Sequence changes in a minibinder against a DUF371 domain-containing protein

The target is a DUF371 domain-containing protein from Desulfurococcaceae.

Target sequence: MEGCEVYVDVVKFKGHENIKATHKTTLEITKEDYLTPRGDCIIGVSASKGLSDLRPEVKQALKSSKSRVFLLIVDAEGNYDVVSGVGDPRLELSDPTRIIVRKSNYISPNTLFINADKAAKDLNVNIIRNLRSGNQAIALIVVLTCKN

Starting binder sequence: DEEEKFKKMLKSSLAKAIEETREDFKDEFDGDDDAEEILEKVESNVDKFSDLIFDYFEKQFKEEDEKKQ

The two are predicted to dock like this:
Amino acid sequence: MEGCEVYVDVVKFKGHENIKATHKTTLEITKEDYLTPRGDCIIGVSASKGLSDLRPEVKQALKSSKSRVFLLIVDAEGNYDVVSGVGDPRLELSDPTRIIVRKSNYISPNTLFINADKAAKDLNVNIIRNLRSGNQAIALIVVLTCKN
Amino acid sequence: DEEEKFKKMLKSSLAKAIEETREDFKDEFDGDDDAEEILEKVESNVDKFSDLIFDYFEKQFKEEDEKKQ
């Protein structure tokens, strides 16, 4: 744990009545304010940031396979969950609209981190219920980098 | 204590990010009381959330060690 640094960014977002959160391998937060029934990985809309909007130091920290990433989600009633995974030097972090977390190691311009322990289906059901009511939530993106 | 150092670093970083977020979003979500209230909940419970993240870090590290064996 010596030589560790922590980088944090914060994204606020809203729920939507059409949130399903049934996707088994991804979860998504988007700046768009609409959600169709096909968006079964989407857990939040009207986000304050897409990937390209993240702080430069957070984006730099994400671009290492040694970086450990924690997405802390807290809703308006104080329910919470954490999704954990890893960064990767191949992350582009360039999508202006979407933030996607993946259980797999697939990377596209919208990928925040990979090898996640949870996808939309795995999230705290109380958070999903509150999001279906249209309530707001916050995601804290916590990136831990440590020296070998 | 290495665990205590880690949690102290997390607490400091979370608190700093919350304060910067209030400043960054001041113009964009004036009147967005729910988001500010949620930020206050995280700030008021920073010890709990630091402990929580440490637990996930420990689990992740333990799983990696098991895969190497």
């Amino acid at each position: 744990m010596e030589g560790c640094e922590v980088y944090v960014d914060v994204v606020k977002f809203k729920g939507h009545e059409n949130i399903k959160a049934t996707h088994k391998t991804t979860l998504e937060i988007t700046k768009e304010d609409y959600l169709t029934p096909r968006g079964d990985c989407i857990i939040g809309v009207s986000a304050s940031k897409g990937l390209s909007d993240l702080r430069p130091e957070v984006k730099q920290a994400l671009k290492s396979s040694k970086s450990r990433v924690f997405l802390l989600i807290v809703d308006a009633e104080g329910n919470y969950d954490v999704v954990s995974g890893v960064g990767d030097p191949r992350l582009e972090l360039s999508d202006p609209t979407r933030i996607i977390v993946r259980k797999s190691n697939y990377i596209s311009p919208n990928t925040l981190f990979i090898n996640a322990d949870k996808a939309a289906k795995d999230l705290n059901v109380n958070i999903i219920r509150n999001l279906r009511s249209g309530n707001q939530a916050i995601a804290l993106i916590v990136v831990l980098t440590c020296k070998n | 204590d290495e665990e205590e150092k880690f949690k102290k670093m997390l607490k400091s970083s979370l608190a700093k990010a919350i304060e910067e977020t209030r400043e960054d979003f001041k113009d964009e979500f004036d009147g967005d009381d729910d988001a500010e209230e949620i930020l206050e909940k995280v700030e008021s419970n920073v010890d709990k959330f630091s402990d929580l993240i440490f637990d996930y870090f420990e689990k992740q590290f333990k799983e990696e060690d098991e895969k190497k064996q």

All structures and all effects of sequence changes are computed predictions, not measurements.

The first trial makes the swap Y56→W in the binder's second helix, where the tyrosine lies against target F70, V82 and S84 and hydrogen bonds to K118. As long as this swap is included, the binder is predicted to fall far short of the parent sequence, meaning the best design so far, and the tyrosine stays. Tryptophan keeps target F70 and S84, hydrogen bonding to the latter, and reaches R68, but gives up V82 and K118. The larger ring probably cannot reproduce tyrosine's combination of packing and a well-placed hydroxyl.

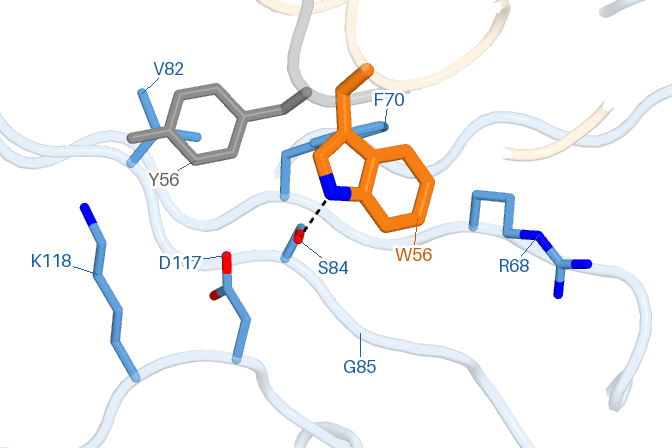
Y56→W is shown with the old side chain in gray, the new one in orange and target residues, including R68, F70, V82, S84 and K118, in blue. Throughout, dashed lines are the polar contacts of just the one model drawn; the text goes by what most predictions agree on, which may be fewer bonds.

Trial 2 introduces S13→L in the binder's first helix, where serine touches target V6. As a result, predicted affinity increases, and the swap enters the parent sequence. Leucine covers both C4 and V6 on a target strand, while binder L14, A17 and F25 pick up contacts with target V142, V6 and V8, respectively. A longer side chain likely spans a gap that serine leaves open.

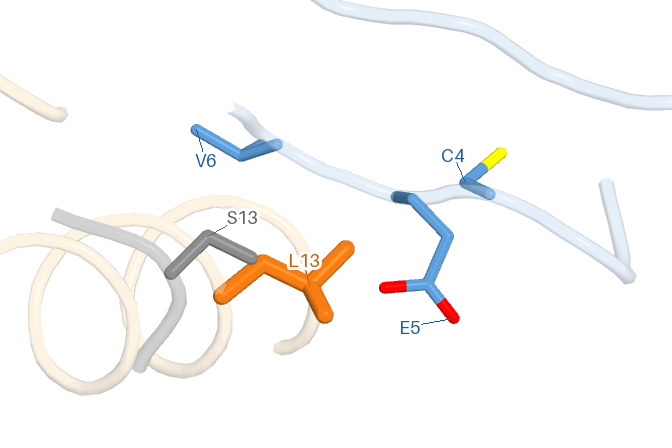
S13→L is shown beside target C4, E5 and V6, with the old binder overlaid on the new pose.

Trial 3 places D32→L in the loop between the binder's helices. The aspartate forms a salt bridge with target K12 and a hydrogen bond with Q136. The predicted binding call is a large loss, so D32 is retained. Leucine finds no lasting contact with the target, presumably because a hydrocarbon side chain can replace neither polar interaction.

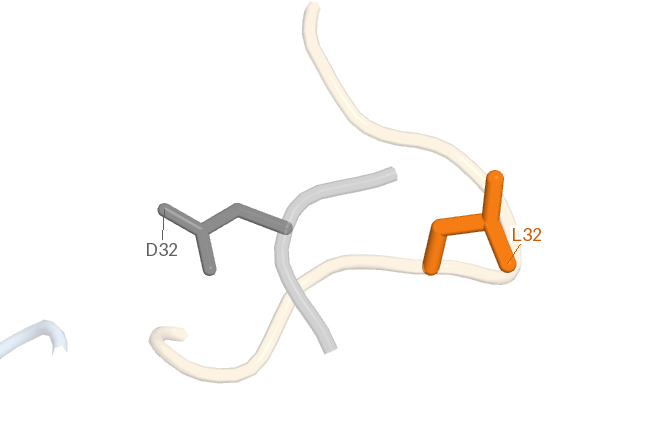
D32→L is shown with the old binder overlaid on the new pose and no target residue near enough to draw.

Trial 4 tests I38→F in the second helix, where isoleucine nestles against two stretches of the target, V74 to A76 and Q136 to I138. When it comes to this swap, modelled binding gets much worse, and the parent sequence stands. Phenylalanine retains most of the patch but loses target V74, and the salt bridge from binder D24 to target R55 also disappears. The ring may be too bulky to sit here without shifting the binder.

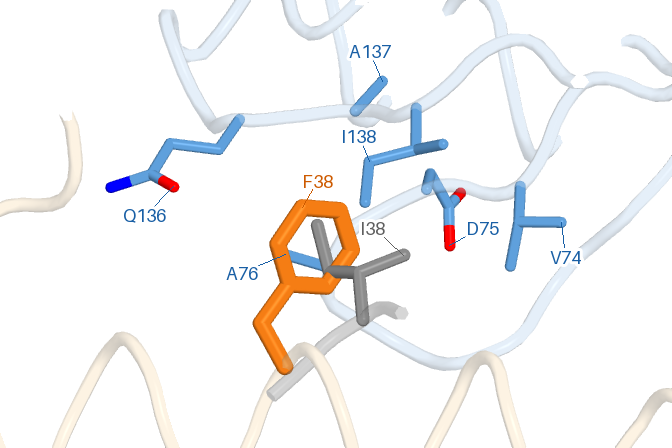
I38→F is shown with target V74 to A76 and Q136 to I138.

Trial 5 combines I38→E with K48→Q. Binder I38 occupies the patch around target V74 and I138, whereas K48 only grazes target Y80. When the pair is introduced, the predicted complex is far weaker, and neither swap is kept. The binder cannot be placed reliably, so its new contacts are unknown. Burying a carboxylate against nonpolar residues and beside target D75 is a plausible cause, although the two swaps are not separated.

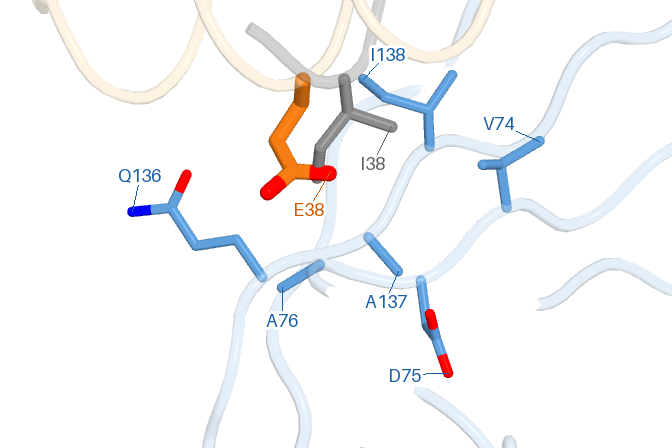
I38→E is shown among target V74, D75, A76, Q136, A137 and I138.

Trial 6 makes L13→K, replacing the leucine that rests on target C4 and V6. With this swap included, the binder is expected to track the parent sequence closely, and leucine remains. Lysine still lies against target C4 and adds a hydrogen bond to its backbone. Its long aliphatic stem and polar tip appear to compensate for the leucine, suggesting that reach matters more here than strictly nonpolar character.

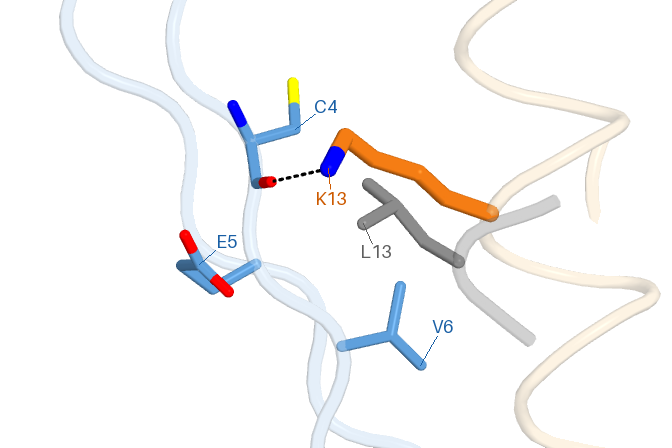
L13→K is shown next to target C4, E5 and V6.

Trial 7 introduces I53→A in the second helix, where isoleucine contacts target F70 and V142. As a result of the swap, computed affinity decreases sharply, and it is discarded. No dependable bound arrangement emerges. Alanine is probably too short to cover these nonpolar strand residues and would leave a cavity in the interface.

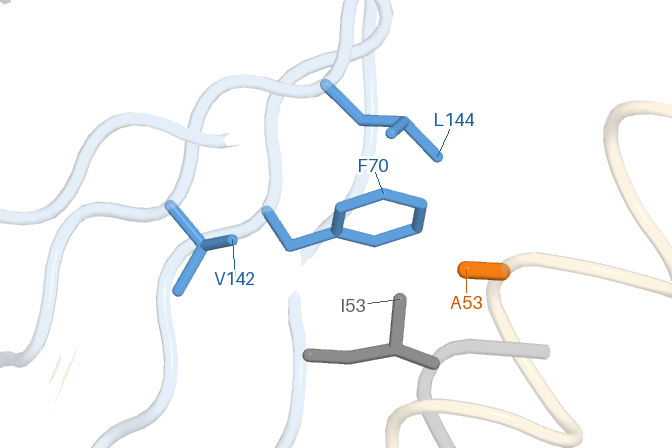
I53→A is shown with target F70, V142 and L144.

Trial 8 changes the same isoleucine over target F70 and V142, this time by I53→M. The predicted binding call is essentially no change, and the parent sequence keeps I53. Methionine touches both of the same target residues, so a flexible nonpolar chain of similar volume seems able to fill the space.

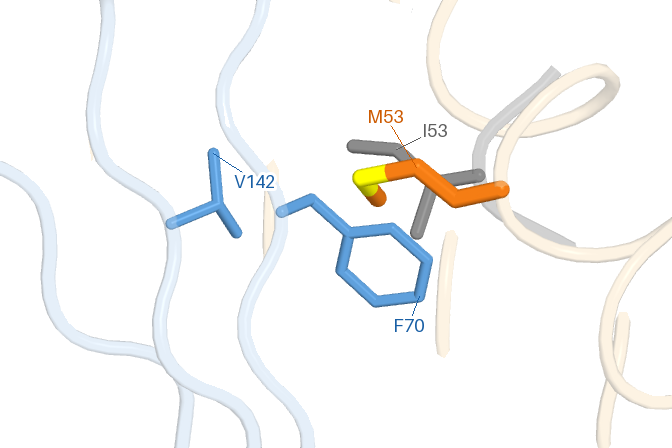
I53→M is shown against target F70 and V142.

Trial 9 pairs F49→M with I53→V, a helical turn apart. Binder F49 lies on target L72 and Y80, and binder I53 on target F70 and V142. For this pair, predicted binding gets much worse, and both swaps are dropped. Methionine holds only target L72, and valine only F70. Trimming neighbouring side chains likely thins the hydrophobic core of the interface, though the share due to each is unknown.

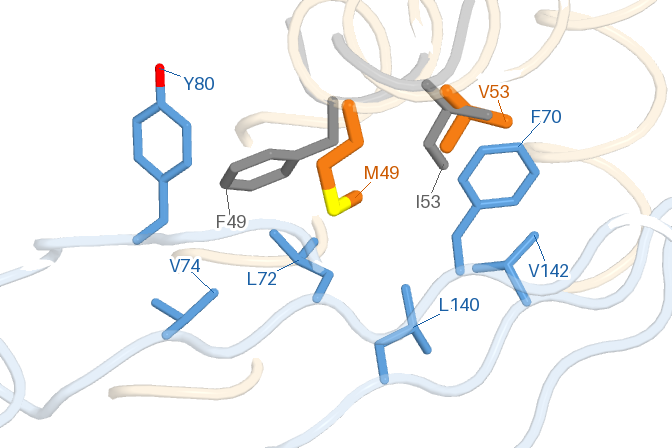
F49→M and I53→V are shown with target residues including F70, L72, Y80 and V142.

Trial 10 applies Q60→R and E64→Q toward the end of the second helix. Both original residues engage target R68, the glutamine by a hydrogen bond and the glutamate by a salt bridge. When these swaps are introduced, the modelled complex is about as tight as before, and they are not adopted. Binder R60 hydrogen bonds to the backbone of target S84 and N115, binder Q64 has no persistent partner, and binder F61 settles against target R68. The new interactions may offset the lost ones, or this end may contribute little.

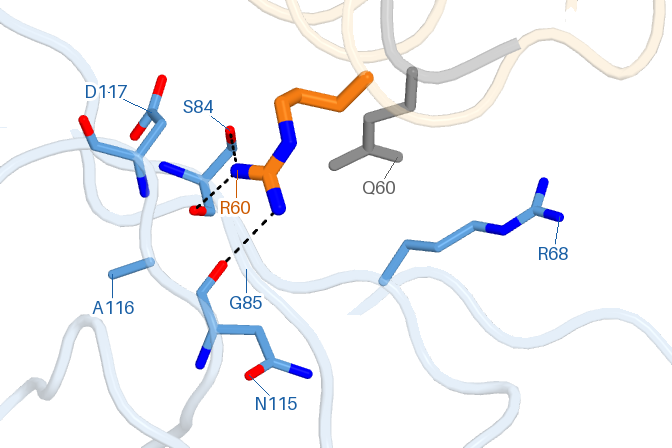
Q60→R is shown near target residues including R68, S84 and N115.

Trial 11 combines D24→E with D34→N. Binder D24 forms a salt bridge with target R55, while binder D34 makes only glancing contact with target Q136. As long as both swaps are included, the binder is predicted to underperform the parent sequence by a wide margin, so neither is carried forward. Glutamate keeps target R55 and adds a salt bridge to K49, but also approaches the negatively charged D9; asparagine remains marginal. Repulsion at position 24 or the lost charge at 34 could contribute, but the contacts do not readily explain so large a drop.

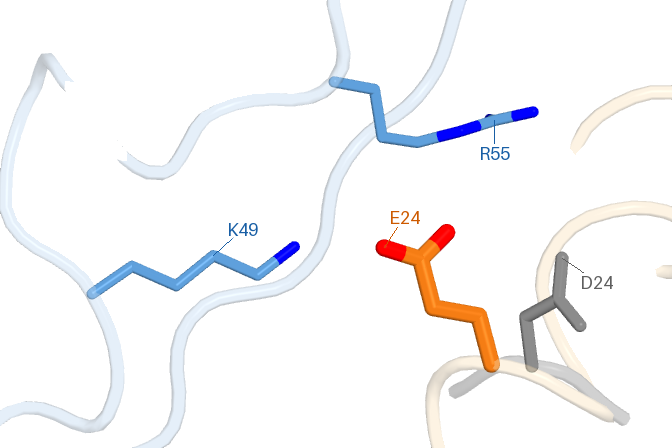
D24→E is shown with target K49 and R55.

Trial 12 makes I38→Y at the isoleucine that bridges target V74 to A76 and Q136 to I138. As a result, expected affinity decreases greatly, and isoleucine stays. Tyrosine hydrogen bonds to the backbone of target Q136 but leaves V74 and D75, and contacts along the binder's first helix rearrange. As with phenylalanine, the ring appears to fit poorly, and the added bond does not seem to compensate.

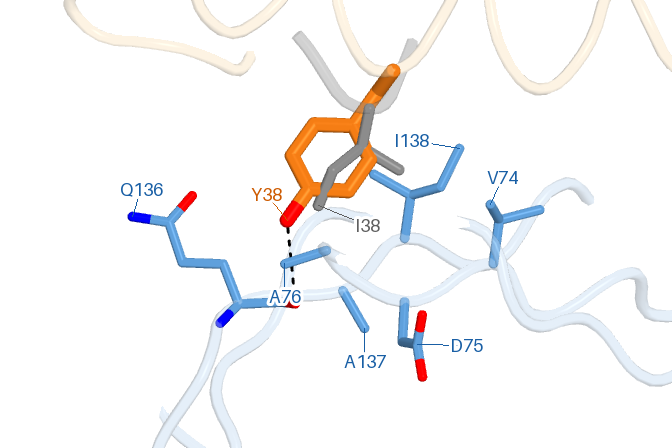
I38→Y is shown beside target V74 to A76 and Q136 to I138.

Trial 13 joins F29→T with I53→Y. Binder F29 covers target V10 and K12, and binder I53 meets target F70 and V142. The computed binding call for the pair is a large loss, leaving the parent sequence unchanged. Threonine keeps target K12 but not V10, while tyrosine retains both of the isoleucine's partners and adds target V82. Reduced nonpolar coverage at position 29, crowding or hydroxyl burial at 53, or both could be responsible.

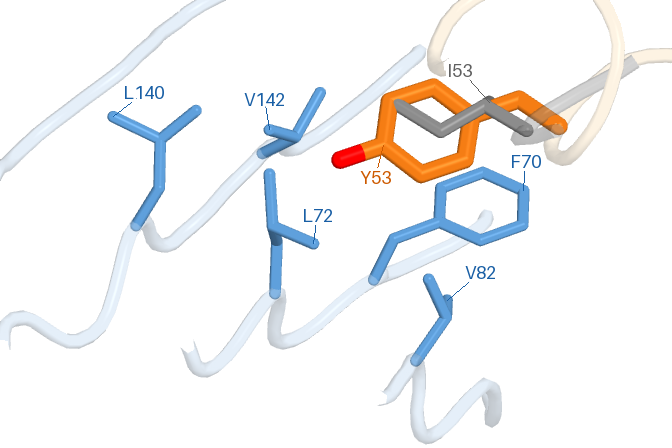
I53→Y is shown with target F70, L72, V82, L140 and V142.

Trial 14 tests F49→L, removing the ring that contacts target L72 and Y80. When it comes to this swap, predicted binding gets worse, and phenylalanine is retained. Leucine reaches target L72 but not Y80, just as methionine does in trial 9. This suggests that the binder needs the ring's length or its aromatic surface to engage the target tyrosine.

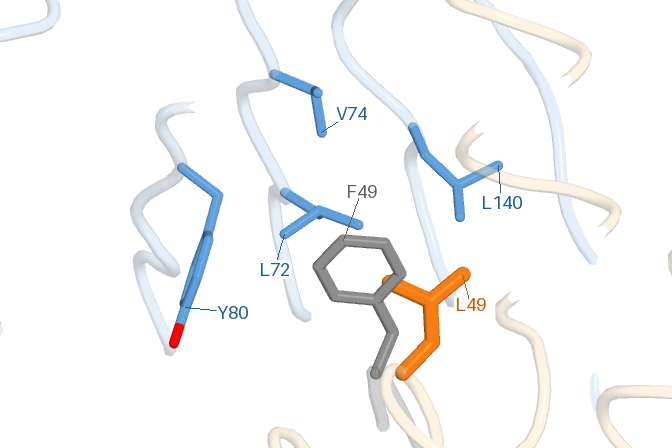
F49→L is shown with target L72, V74, Y80 and L140.

Trial 15 introduces I38→L, exchanging the isoleucine on the target's V74 and I138 patch for its isomer. With the swap in place, the modelled complex is much weaker, and the parent sequence stands. Leucine touches target Q136 to I138 but loses the whole stretch from V74 to A76. Because volume and hydrophobicity are nearly unchanged, the likely requirement is isoleucine's shape, with its branch at the beta carbon.

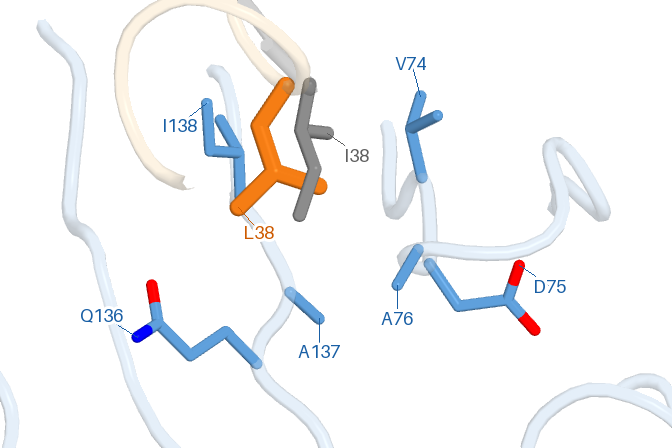
I38→L is shown alongside target V74 to A76 and Q136 to I138.

Trial 16 makes the adjacent swaps E28→Y and F29→R. Binder E28 forms salt bridges with target K49 and R55 while lying near the like-charged D9, and binder F29 rests on target V10 and K12. With both included, the binder is expected to trail far behind the parent sequence, and they are set aside. Tyrosine touches only target S48, arginine has no stable contact, and binder D32 loses its salt bridge to target K12 as binder D33 gains one. Lost charge pairing and lost aromatic packing are both plausible causes.

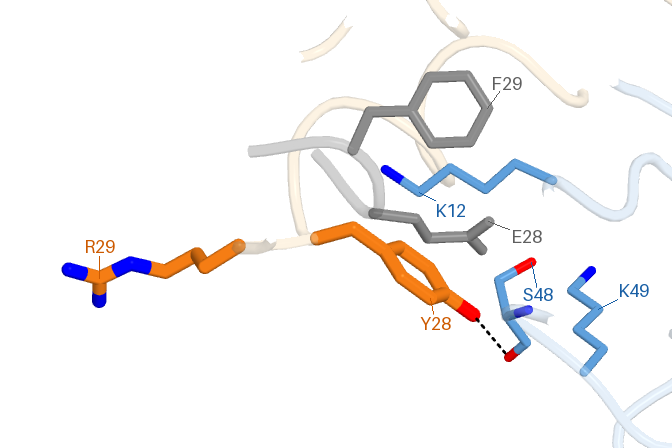
E28→Y and F29→R are shown with target K12, S48 and K49, with the old binder overlaid on the new pose.

Trial 17 places V42→L in the second helix, where valine contacts target V74. Following the swap, predicted affinity holds, and valine remains in the parent sequence. Leucine only brushes target L72, I138 and L140, while the binder's first helix trades some contacts for others. The site apparently accommodates a slightly larger aliphatic residue without benefiting from it.

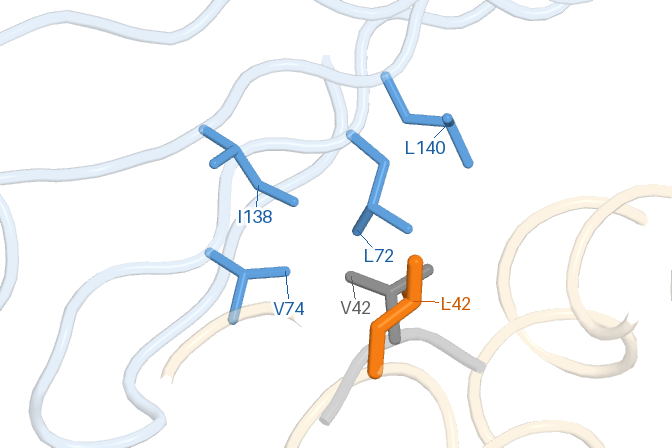
V42→L is shown with target L72, V74, I138 and L140.

Trial 18 combines D34→E with F57→L. Binder D34 scarcely reaches target Q136, and binder F57 lies against target M1, R68 and L144. The predicted binding call is a gain, and both swaps are carried forward. Glutamate hydrogen bonds to target Q136, while leucine keeps target R68 and L144 and exchanges M1 for F70. Nearby, binder Q60 gains a hydrogen bond to target S84 and binder F61 meets target R68. Longer reach at position 34, a closer fit at 57, or both may account for the improvement, since neither swap is tested alone.

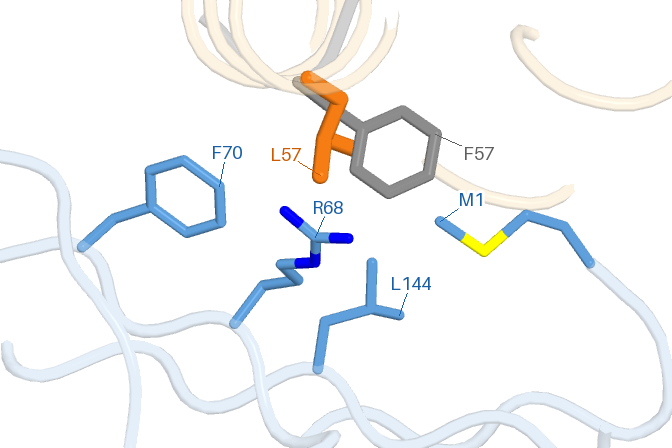
F57→L is shown with target M1, R68, F70 and L144.

The best design overall carries S13→L, D34→E and F57→L, and it is predicted to bind far better than the starting binder, with a confidently modelled interface.

Final binder sequence: DEEEKFKKMLKSLLAKAIEETREDFKDEFDGDDEAEEILEKVESNVDKFSDLIFDYLEKQFKEEDEKKQ

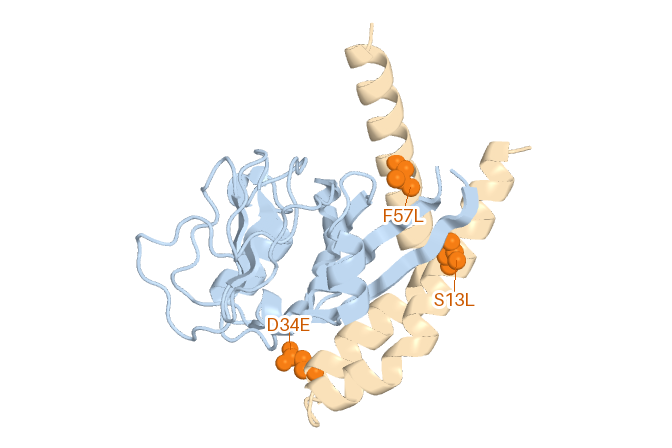
The whole final complex is shown with the target in pale blue, the binder in pale orange and the side chains that differ from the start as orange spheres.

The predictions favor a binder whose two helices lay closely fitted nonpolar side chains across the target's strands. On the second helix, they favor isoleucine at 38 between target V74 and I138, phenylalanine at 49 against target L72 and Y80, isoleucine or methionine at 53 over target F70 and V142, and tyrosine at 56 reaching target V82 and K118. Binder position 42 accepts valine or leucine. On the first helix, position 13 does better with a side chain long enough to reach target C4, whether leucine or lysine.

Among the polar contacts, the predictions most directly favor aspartate at binder position 32, paired with target K12 and Q136. Evidence from paired swaps alone supports keeping binder D24 and E28 near target R55 and K49, keeping binder F29 on target V10 and K12, and using E34 together with L57. The polar links from binder positions 60 and 64 to target R68 appear replaceable. The changes to avoid in the binder, on these predictions, are an aromatic ring, leucine or probably a negative charge at 38, a smaller side chain at 49 or 53, tryptophan at 56, and a nonpolar residue such as leucine at 32.